Interviewer: A tyrosine near the end of a helix marks this site on a GNAT family acetyltransferase from Lactobacillales.

The target is: MLGGKPLQIITKINYPISIQQFLKLYKTANFVQGKWHDDPTRLQAMLDNTQLTVSLWDGPSLIGLARCLTDFEYTCYLSEIVVHPDYRGRHLGERLIHQIRAYLGNRVSLILRADHSAIGFYSKIGLTRVNNLFRIHREA

The starting antibody Fv is: VH: QVQLVQSGAEVKKPGASVKVSCKAFGYTFTRYFIHWVRQAPGQGLEWVGWIVAETGLTNYAQKFQGRVTMTRDTSISTAYMELSRLRSDDTAVYYCARSSRRRRALDIWGQGTMVTVSS VL: DIQMTQSPSSVSASVGDRVTIACRASESIRDKLNWYQQRPGKAPQLLIYAASKLQSGVPSRFSGSGSGTDFTLTINSLQPEDFATYYCQQNYPSTMTFGGGTKLEIK

Backbone model:
């Protein structure tokens, strides 16, 4: 609760997000790496090629985002999931995951790469850890 | 034959609630969304919201938040829209229509249900 | 919410004419724009999705174009059954909105 009133956090699906809102959230959450955050053309291309977002709002403020690449039929890759640090500990990451699953249904696999510190969180909410992922690191 | 069949016309007093049904035929109900769209007499189309038939997840237009509830019963392939605290300006034809998750284009429409709110 | 503005609000035309209807979004919606036809006393029917893709069963005299904020529905060689009201509709954000409609009347 903030100021003695319940916090009202609104969930939105595919709601437009500006580059400025995106960057502000990611910078605040210490989720920015490399140089893509200084490349507005690349950032806009990332947003334009995203098929599903679920965002969390406290009034006008973007405080959470899950950005998904999906065909809506078979596979969904959760590219980033970010919650504003001041809003952590309120099950908002779990809410974002549940909203994605509820939108897509059970015929679509949800796949993600977990940060090491988050493996317990994903296991606790029911994702199956796998050991057959292969990756070529991007150089930029 | 793919179709959506809606419940019959309703006449209600201000302050009451109305619940409209929409039964799907000829396709797998749980593969699609059901949308609700209304049209006041002589007016244009107004989107009310959608429900994911499989999961029951809903998304409502802001104007209807707190007054609309969308549900479904997958065992009978039927979606419902309930609108509460009715006012005279809620008088309209209420349509259900389906879409896919990807396209979200309303490719099959019900016949419409006239809801009249008068004192 | 994204506002959708259609123009003109009505148009008179004759069988065989070519008609163009415009739709403008208040913000970019890329290609997330659908067109519907509503004949008097009937439910709407989908004509065009993704700005330019023709729905199955819709005659080829209908076409859509545009992206971003400006979109056009074109009807070539009008037929008697084309006299109806036409609506554009954006499906980009969590809320969907329709244009105000364009009534196409026989001249």
């Amino acid at each position: 609760m903030l100021g003695g009133k319940p916090l009202q956090i609104i969930t939105k699906i595919n709601y437009p997000i500006s580059i400025q809102q995106f960057l502000k959230l990611y910078k605040t959450a210490n989720f920015v790496q490399g140089k893509w955050h200084d490349d507005p053309t690349r950032l806009q291309a990332m947003l334009d090629n995203t098929q599903l977002t679920v965002s969390l709002w406290d009034g006008p403020s973007l405080i959470g985002l899950a950005r998904c690449l999906t065909d809506f039929e078979y596979t969904c890759y959760l590219s980033e999931i970010v919650v504003h640090p001041d809003y952590r500990g309120r099950h908002l990451g779990e809410r974002l995951i549940h909203q994605i699953r509820a939108y897509l249904g059970n015929r679509v696999s949800l796949i993600l790469r977990a940060d090491h510190s988050a493996i317990g969180f994903y296991s606790k909410i029911g994702l199956t850890r796998v050991n057959n992922l292969f990756r070529i690191h991007r150089e930029a | 034959q793919v179709q959506l069949v809606q419940s019959g016309a309703e006449v209600k007093k201000p302050g009451a609630s109305v619940k409209v049904s929409c039964k799907a035929f000829g396709y797998t109900f749980t593969r699609y969304f059901i949308h609700w769209v209304r049209q006041a007499p002589g007016q244009g189309l107004e989107w009310v919201g959608w429900i994911v038939a499989e999961t029951g997840l809903t998304n409502y237009a802001q104007k209807f938040q707190g007054r609309v509830t969308m549900t479904r019963d997958t065992s009978i392939s039927t979606a419902y829209m309930e609108l509460s605290r009715l006012r005279s300006d809620d008088t309209a034809v209420y349509y259900c229509a389906r879409s896919s998750r990807r396209r979200r284009a309303l490719d099959i429409w019900g016949q419409g249900t006239m809801v009249t709110v008068s004192s | 919410d994204i506002q959708m503005t259609q123009s003109p609000s009505s148009v008179s035309a004759s069988v065989g004419d070519r008609v163009t209807i415009a739709c403008r979004a208040s913000e970019s919606i890329r290609d997330k724009l659908n067109w519907y036809q509503q004949r008097p006393g009937k439910a709407p029917q989908l004509l065009i999705y993704a700005a330019s893709k023709l729905q199955s069963g819709v005659p080829s005299r209908f076409s859509g174009s545009g992206s971003g904020t400006d979109f056009t529905l074109t009807i070539n060689s009008l037929q008697p059954e084309d006299f109806a009201t036409y609506y554009c509709q954006q499906n980009y954000p969590s809320t969907m909105t329709f244009g105000g409609g364009t009534k196409l009347e026989i001249k």

How do they meet?

Designer: Every structure and binding verdict here comes from computation, not measurement. Numbering runs sequentially along each chain, and antibody residues are marked heavy or light. The tyrosine, target Y103, lies against heavy F33, W50 and R101, while light CDR3 meets target I13 and P16. Each candidate is compared with the template, the best design so far.

Interviewer: Any binding benefit from light P93->S with light T95->D?

Designer: Yes, a predicted benefit, and this becomes the template. Light S93 touches target P16 as proline did. Light D95 forms a salt bridge with target K12, where threonine had no steady contact, and heavy R104 gains a hydrogen bond to target Y103. The charge pairing plausibly helps, but neither mutation is isolated.

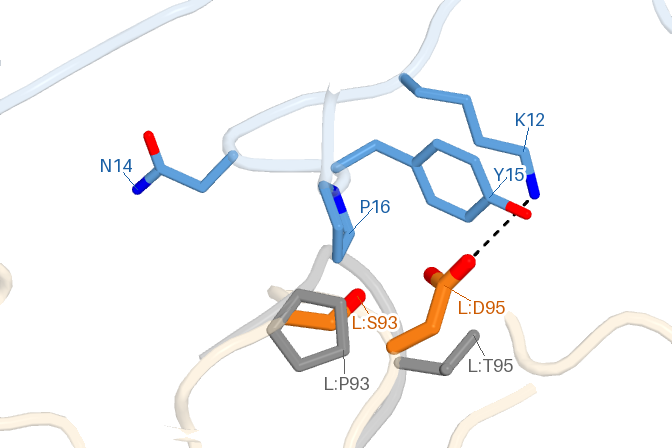
Light P93->S and T95->D, with old side chains gray, new ones orange, and target K12, N14, Y15 and P16 blue. Only one of the repeated predictions is pictured each time, with dashes for its possible hydrogen bonds; the text goes by what most predictions agree on, which may be fewer bonds.

Interviewer: Claim: heavy V52->I with light S93->P makes a better binder. Agree or disagree?

Designer: Disagree; it is predicted to bind worse. Heavy I52 rests on target Y103, which valine only grazed. Light P93 still touches target P16, but light D95 loses its salt bridge, perhaps because proline restricts the loop.

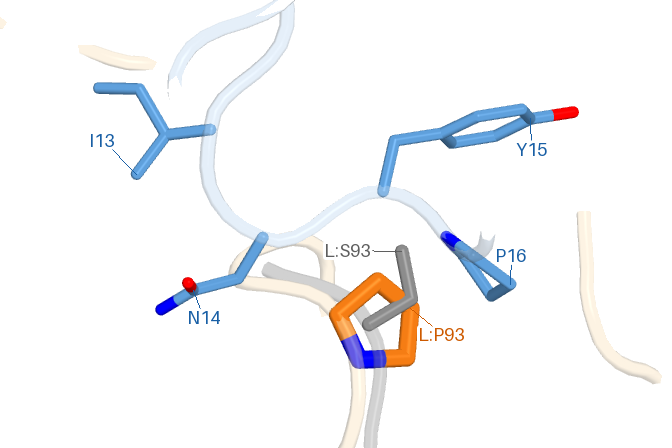
Light S93->P beside target I13, N14, Y15 and P16.

Interviewer: What is the expected outcome of heavy R101->L with light S94->I?

Designer: Likely severely impaired. In the template, heavy R101 contacts target F72 and hydrogen-bonds to the backbone of target Y103 and L104, while light S94 bonds to the backbone of target I13. Neither new side chain can hydrogen-bond, but the candidate has no reliable modelled placement, so the cause is uncertain.

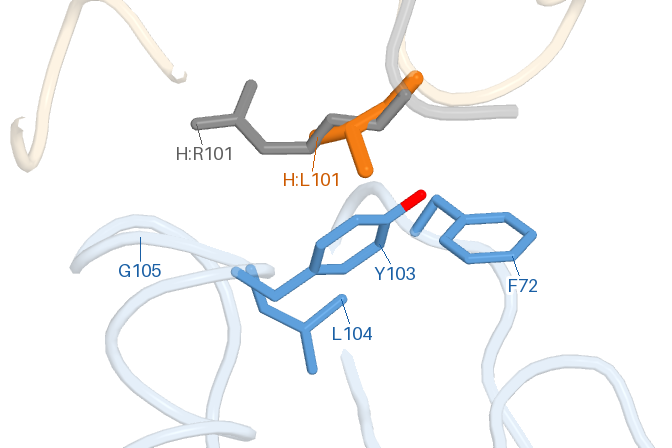
Heavy R101->L beside target F72, Y103, L104 and G105.

Interviewer: Does light S94->Y with light D95->N bind more tightly or more loosely?

Designer: More loosely, by prediction. Light Y94 trades serine's hydrogen bond to target I13 for contact with target K12 and Y15, and neutral light N95 loses the salt bridge. Either change could be responsible.

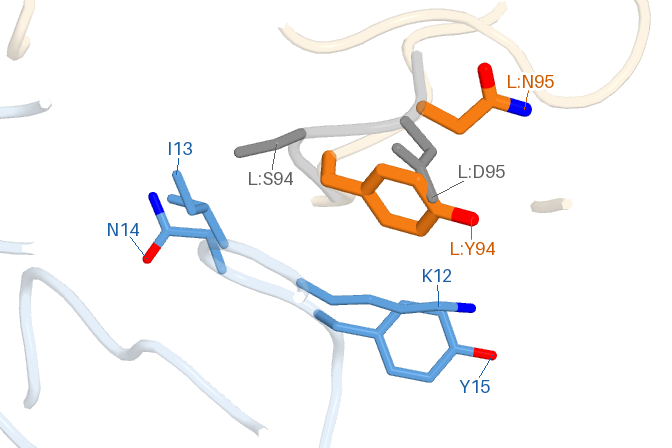
Light S94->Y and D95->N beside target K12, I13, N14 and Y15.

Interviewer: Any benefit from light R30->L?

Designer: No predicted benefit, no harm, so the template stays. Leucine still touches target D48 but loses arginine's hydrogen bond to its backbone. Heavy R101's backbone also loses its bond to target Y103. New links may compensate: heavy R31 pairs with target E73, and light S93 bonds to target N14.

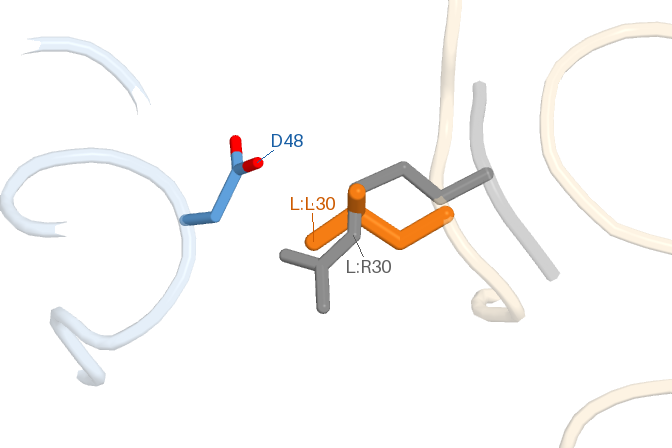
Light R30->L beside target D48.

Interviewer: Light S94->W improves on the template: agree or disagree?

Designer: Disagree; modelled binding is worse. Like tyrosine, tryptophan leans on target K12 and Y15 and gives up the bond to target I13. The light D95 salt bridge and heavy R104's bond to target Y103 also disappear. Bulky rings seem to fit this position poorly.

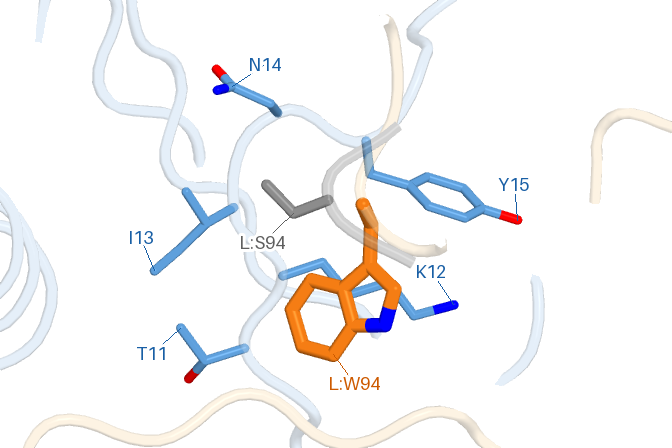
Light S94->W beside target T11 through Y15.

Interviewer: Give the expected outcome of light S94->G.

Designer: Likely improved, and it becomes the template. Serine's contacts with target I13 give way to a backbone-to-backbone hydrogen bond with target N14. Glycine, flexible and without a side chain, probably lets the two backbones align more comfortably.

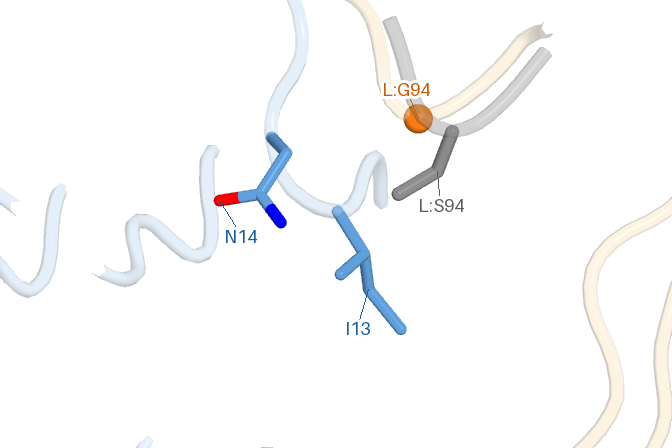
Light S94->G beside target I13 and N14.

Interviewer: Tighter or looser with heavy R104->M and light D95->S?

Designer: Neither; predicted binding is about equal, and the template stays. Heavy M104 only brushes target Y103, much as arginine brushed target N14 and Y103. Light S95 loses the salt bridge to target K12, so either that bridge is dispensable here or methionine offsets its loss.

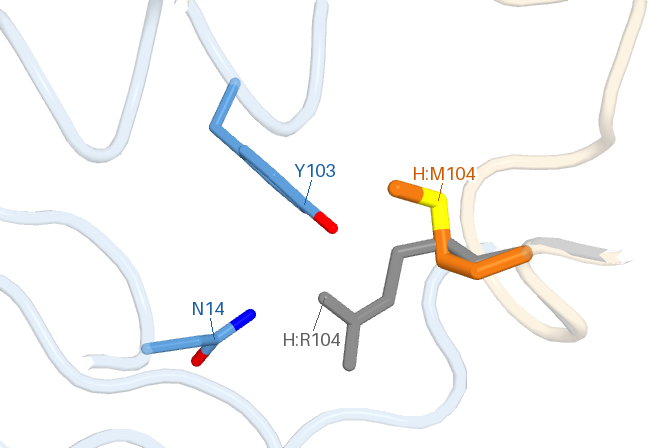
Heavy R104->M beside target N14 and Y103.

Interviewer: Is there any gain from heavy L57->I with heavy R102->P?

Designer: None; the pair is a large predicted liability. Heavy L57 spans target I13, A102 and Y103, whereas isoleucine, branching nearer the backbone, reaches target Q99 and A102. Heavy P102 loses arginine's contact with target F72. Light Y92 leaves target P16, light I2 moves onto it, and heavy N59 and Y60 bond to target K12, suggesting that the whole antibody shifts.

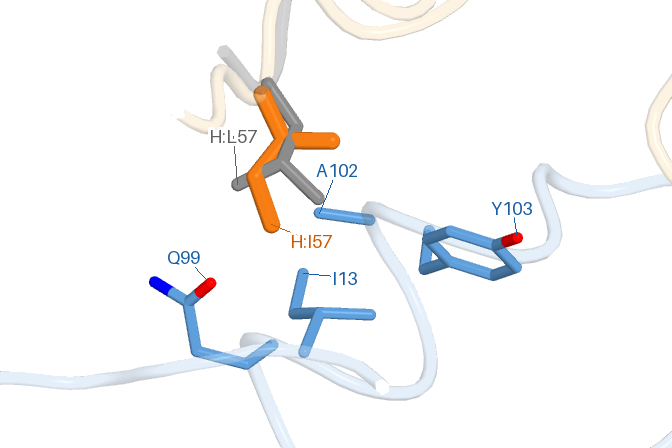
Heavy L57->I beside target I13, Q99, A102 and Y103.

Interviewer: Claim: heavy R102->Y with light S93->I binds better. Do you agree?

Designer: I disagree; it is predicted to bind far worse. Heavy Y102 keeps contact with target F72, and light I93 touches target Y15 as well as P16. However, light Y92 leaves target P16, light D95 loses its salt bridge, and heavy R101's backbone loses its bond. The added bulk may displace neighbours, though the blame cannot be divided.

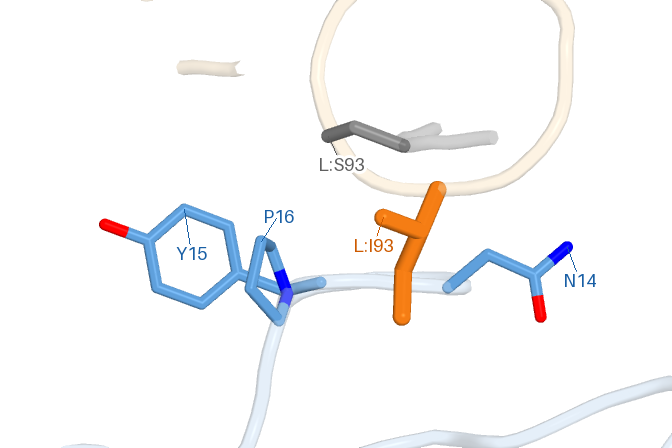
Light S93->I beside target N14, Y15 and P16.

Interviewer: What should we expect from heavy R102->I with heavy R104->V?

Designer: Likely comparable binding, so neither is kept. Heavy I102 retains target F72 and adds target E73, while heavy V104 loses arginine's faint contacts. Heavy R101's backbone again loses its bond, with no evident net cost. Neither replaced arginine appears essential.

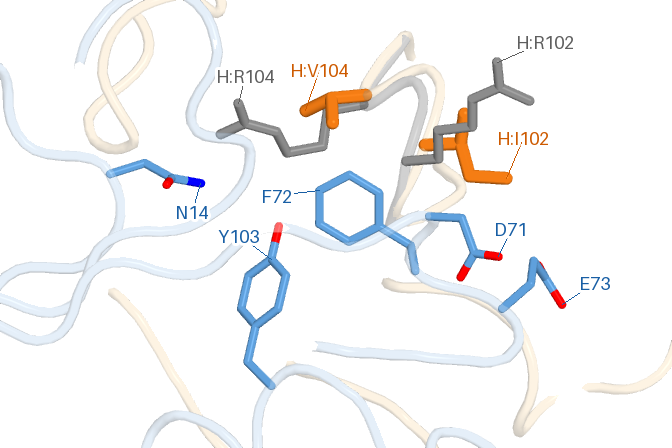
Heavy R102->I and R104->V beside target N14, F72, E73 and Y103.

Interviewer: Does heavy R104->M with light N91->D tighten or loosen binding?

Designer: It tightens predicted binding, and both enter the template. Heavy M104 now settles against target Y103, which arginine only skimmed; a flexible, nonpolar side chain suits an aromatic ring. Light 91 has no steady target contact before or after. It might act indirectly, but neither mutation is tested alone.

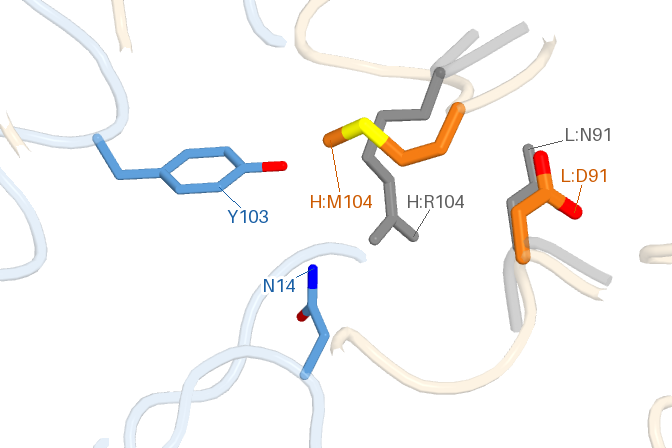
Heavy R104->M and light N91->D with target N14 and Y103.

Interviewer: Any benefit from heavy L57->R with heavy R102->H?

Designer: None; the predicted loss is large. Heavy H102 still touches target F72. Heavy R57, like isoleucine earlier, leaves target I13 and Y103, touching Q99 and A102 instead. New light-chain contacts with target I13 and P16 do not rescue it. Leucine's fit probably matters, though both its replacements come with a change at heavy 102.

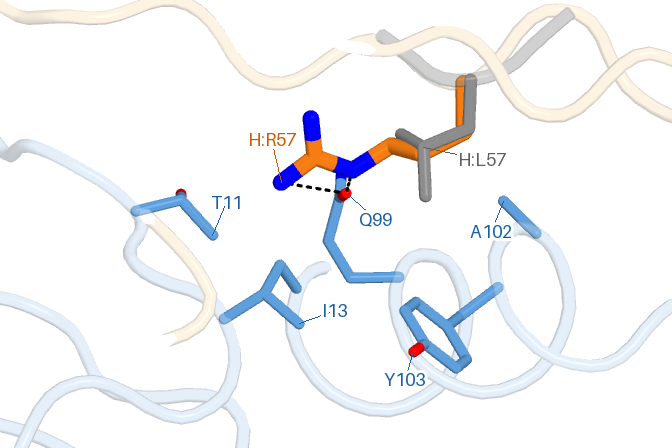
Heavy L57->R beside target I13, Q99, A102 and Y103.

Interviewer: Heavy R102->K makes a better binder: agree or disagree?

Designer: Disagree; computed binding is about equal, and the template stays. Lysine keeps arginine's positive charge and its contact with target F72.

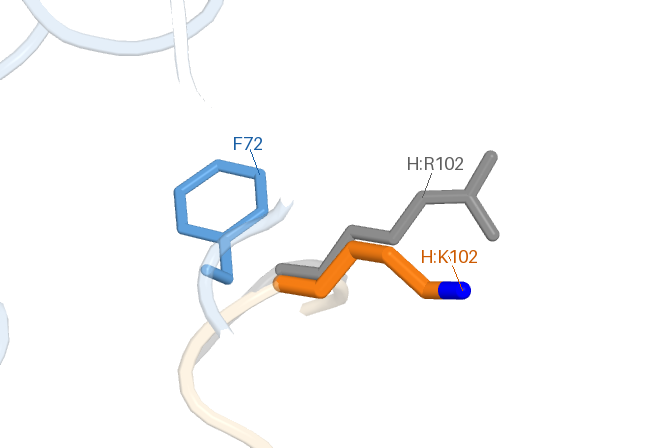
Heavy R102->K beside target F72.

Interviewer: Which design is best overall?

Designer: The one carrying heavy R104->M and light N91->D, P93->S, S94->G and T95->D. It is predicted to bind far better than the start, with a confidently modelled interface.

Its sequence is: VH: QVQLVQSGAEVKKPGASVKVSCKAFGYTFTRYFIHWVRQAPGQGLEWVGWIVAETGLTNYAQKFQGRVTMTRDTSISTAYMELSRLRSDDTAVYYCARSSRRRMALDIWGQGTMVTVSS VL: DIQMTQSPSSVSASVGDRVTIACRASESIRDKLNWYQQRPGKAPQLLIYAASKLQSGVPSRFSGSGSGTDFTLTINSLQPEDFATYYCQQDYSGDMTFGGGTKLEIK

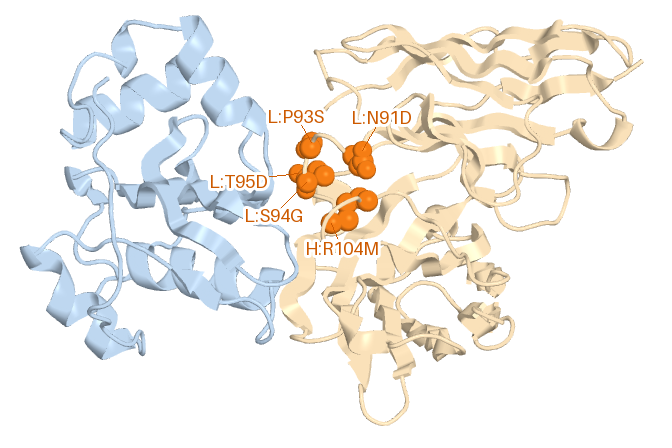
The final complex, with the target pale blue, the binder pale orange, and side chains that differ from the start as orange spheres.

Interviewer: What does this target want from a binder?

Designer: The predictions favor aromatic and nonpolar side chains around target Y103, supplied by heavy F33, W50, L57 and M104. They also favor polar partners for the neighbouring target backbone, supplied by heavy E54, T55 and R101. Several of these positions are never varied, so their roles rest on contacts alone. Against target F72, heavy 102 accepts arginine, lysine or, in one paired candidate, isoleucine.

Along target K12 to P16, the predictions favor small residues that permit a close backbone approach: serine at light 93 and glycine at light 94, with light Y92 resting on target P16. Aspartates at light 91 and 95 each belong to an improving pair, though the salt bridge to target K12 may be dispensable.

They disfavor large rings at light 94. With less certainty, because the mutations come in pairs, they also disfavor replacing heavy L57 or R101, proline at heavy 102, and proline or isoleucine at light 93.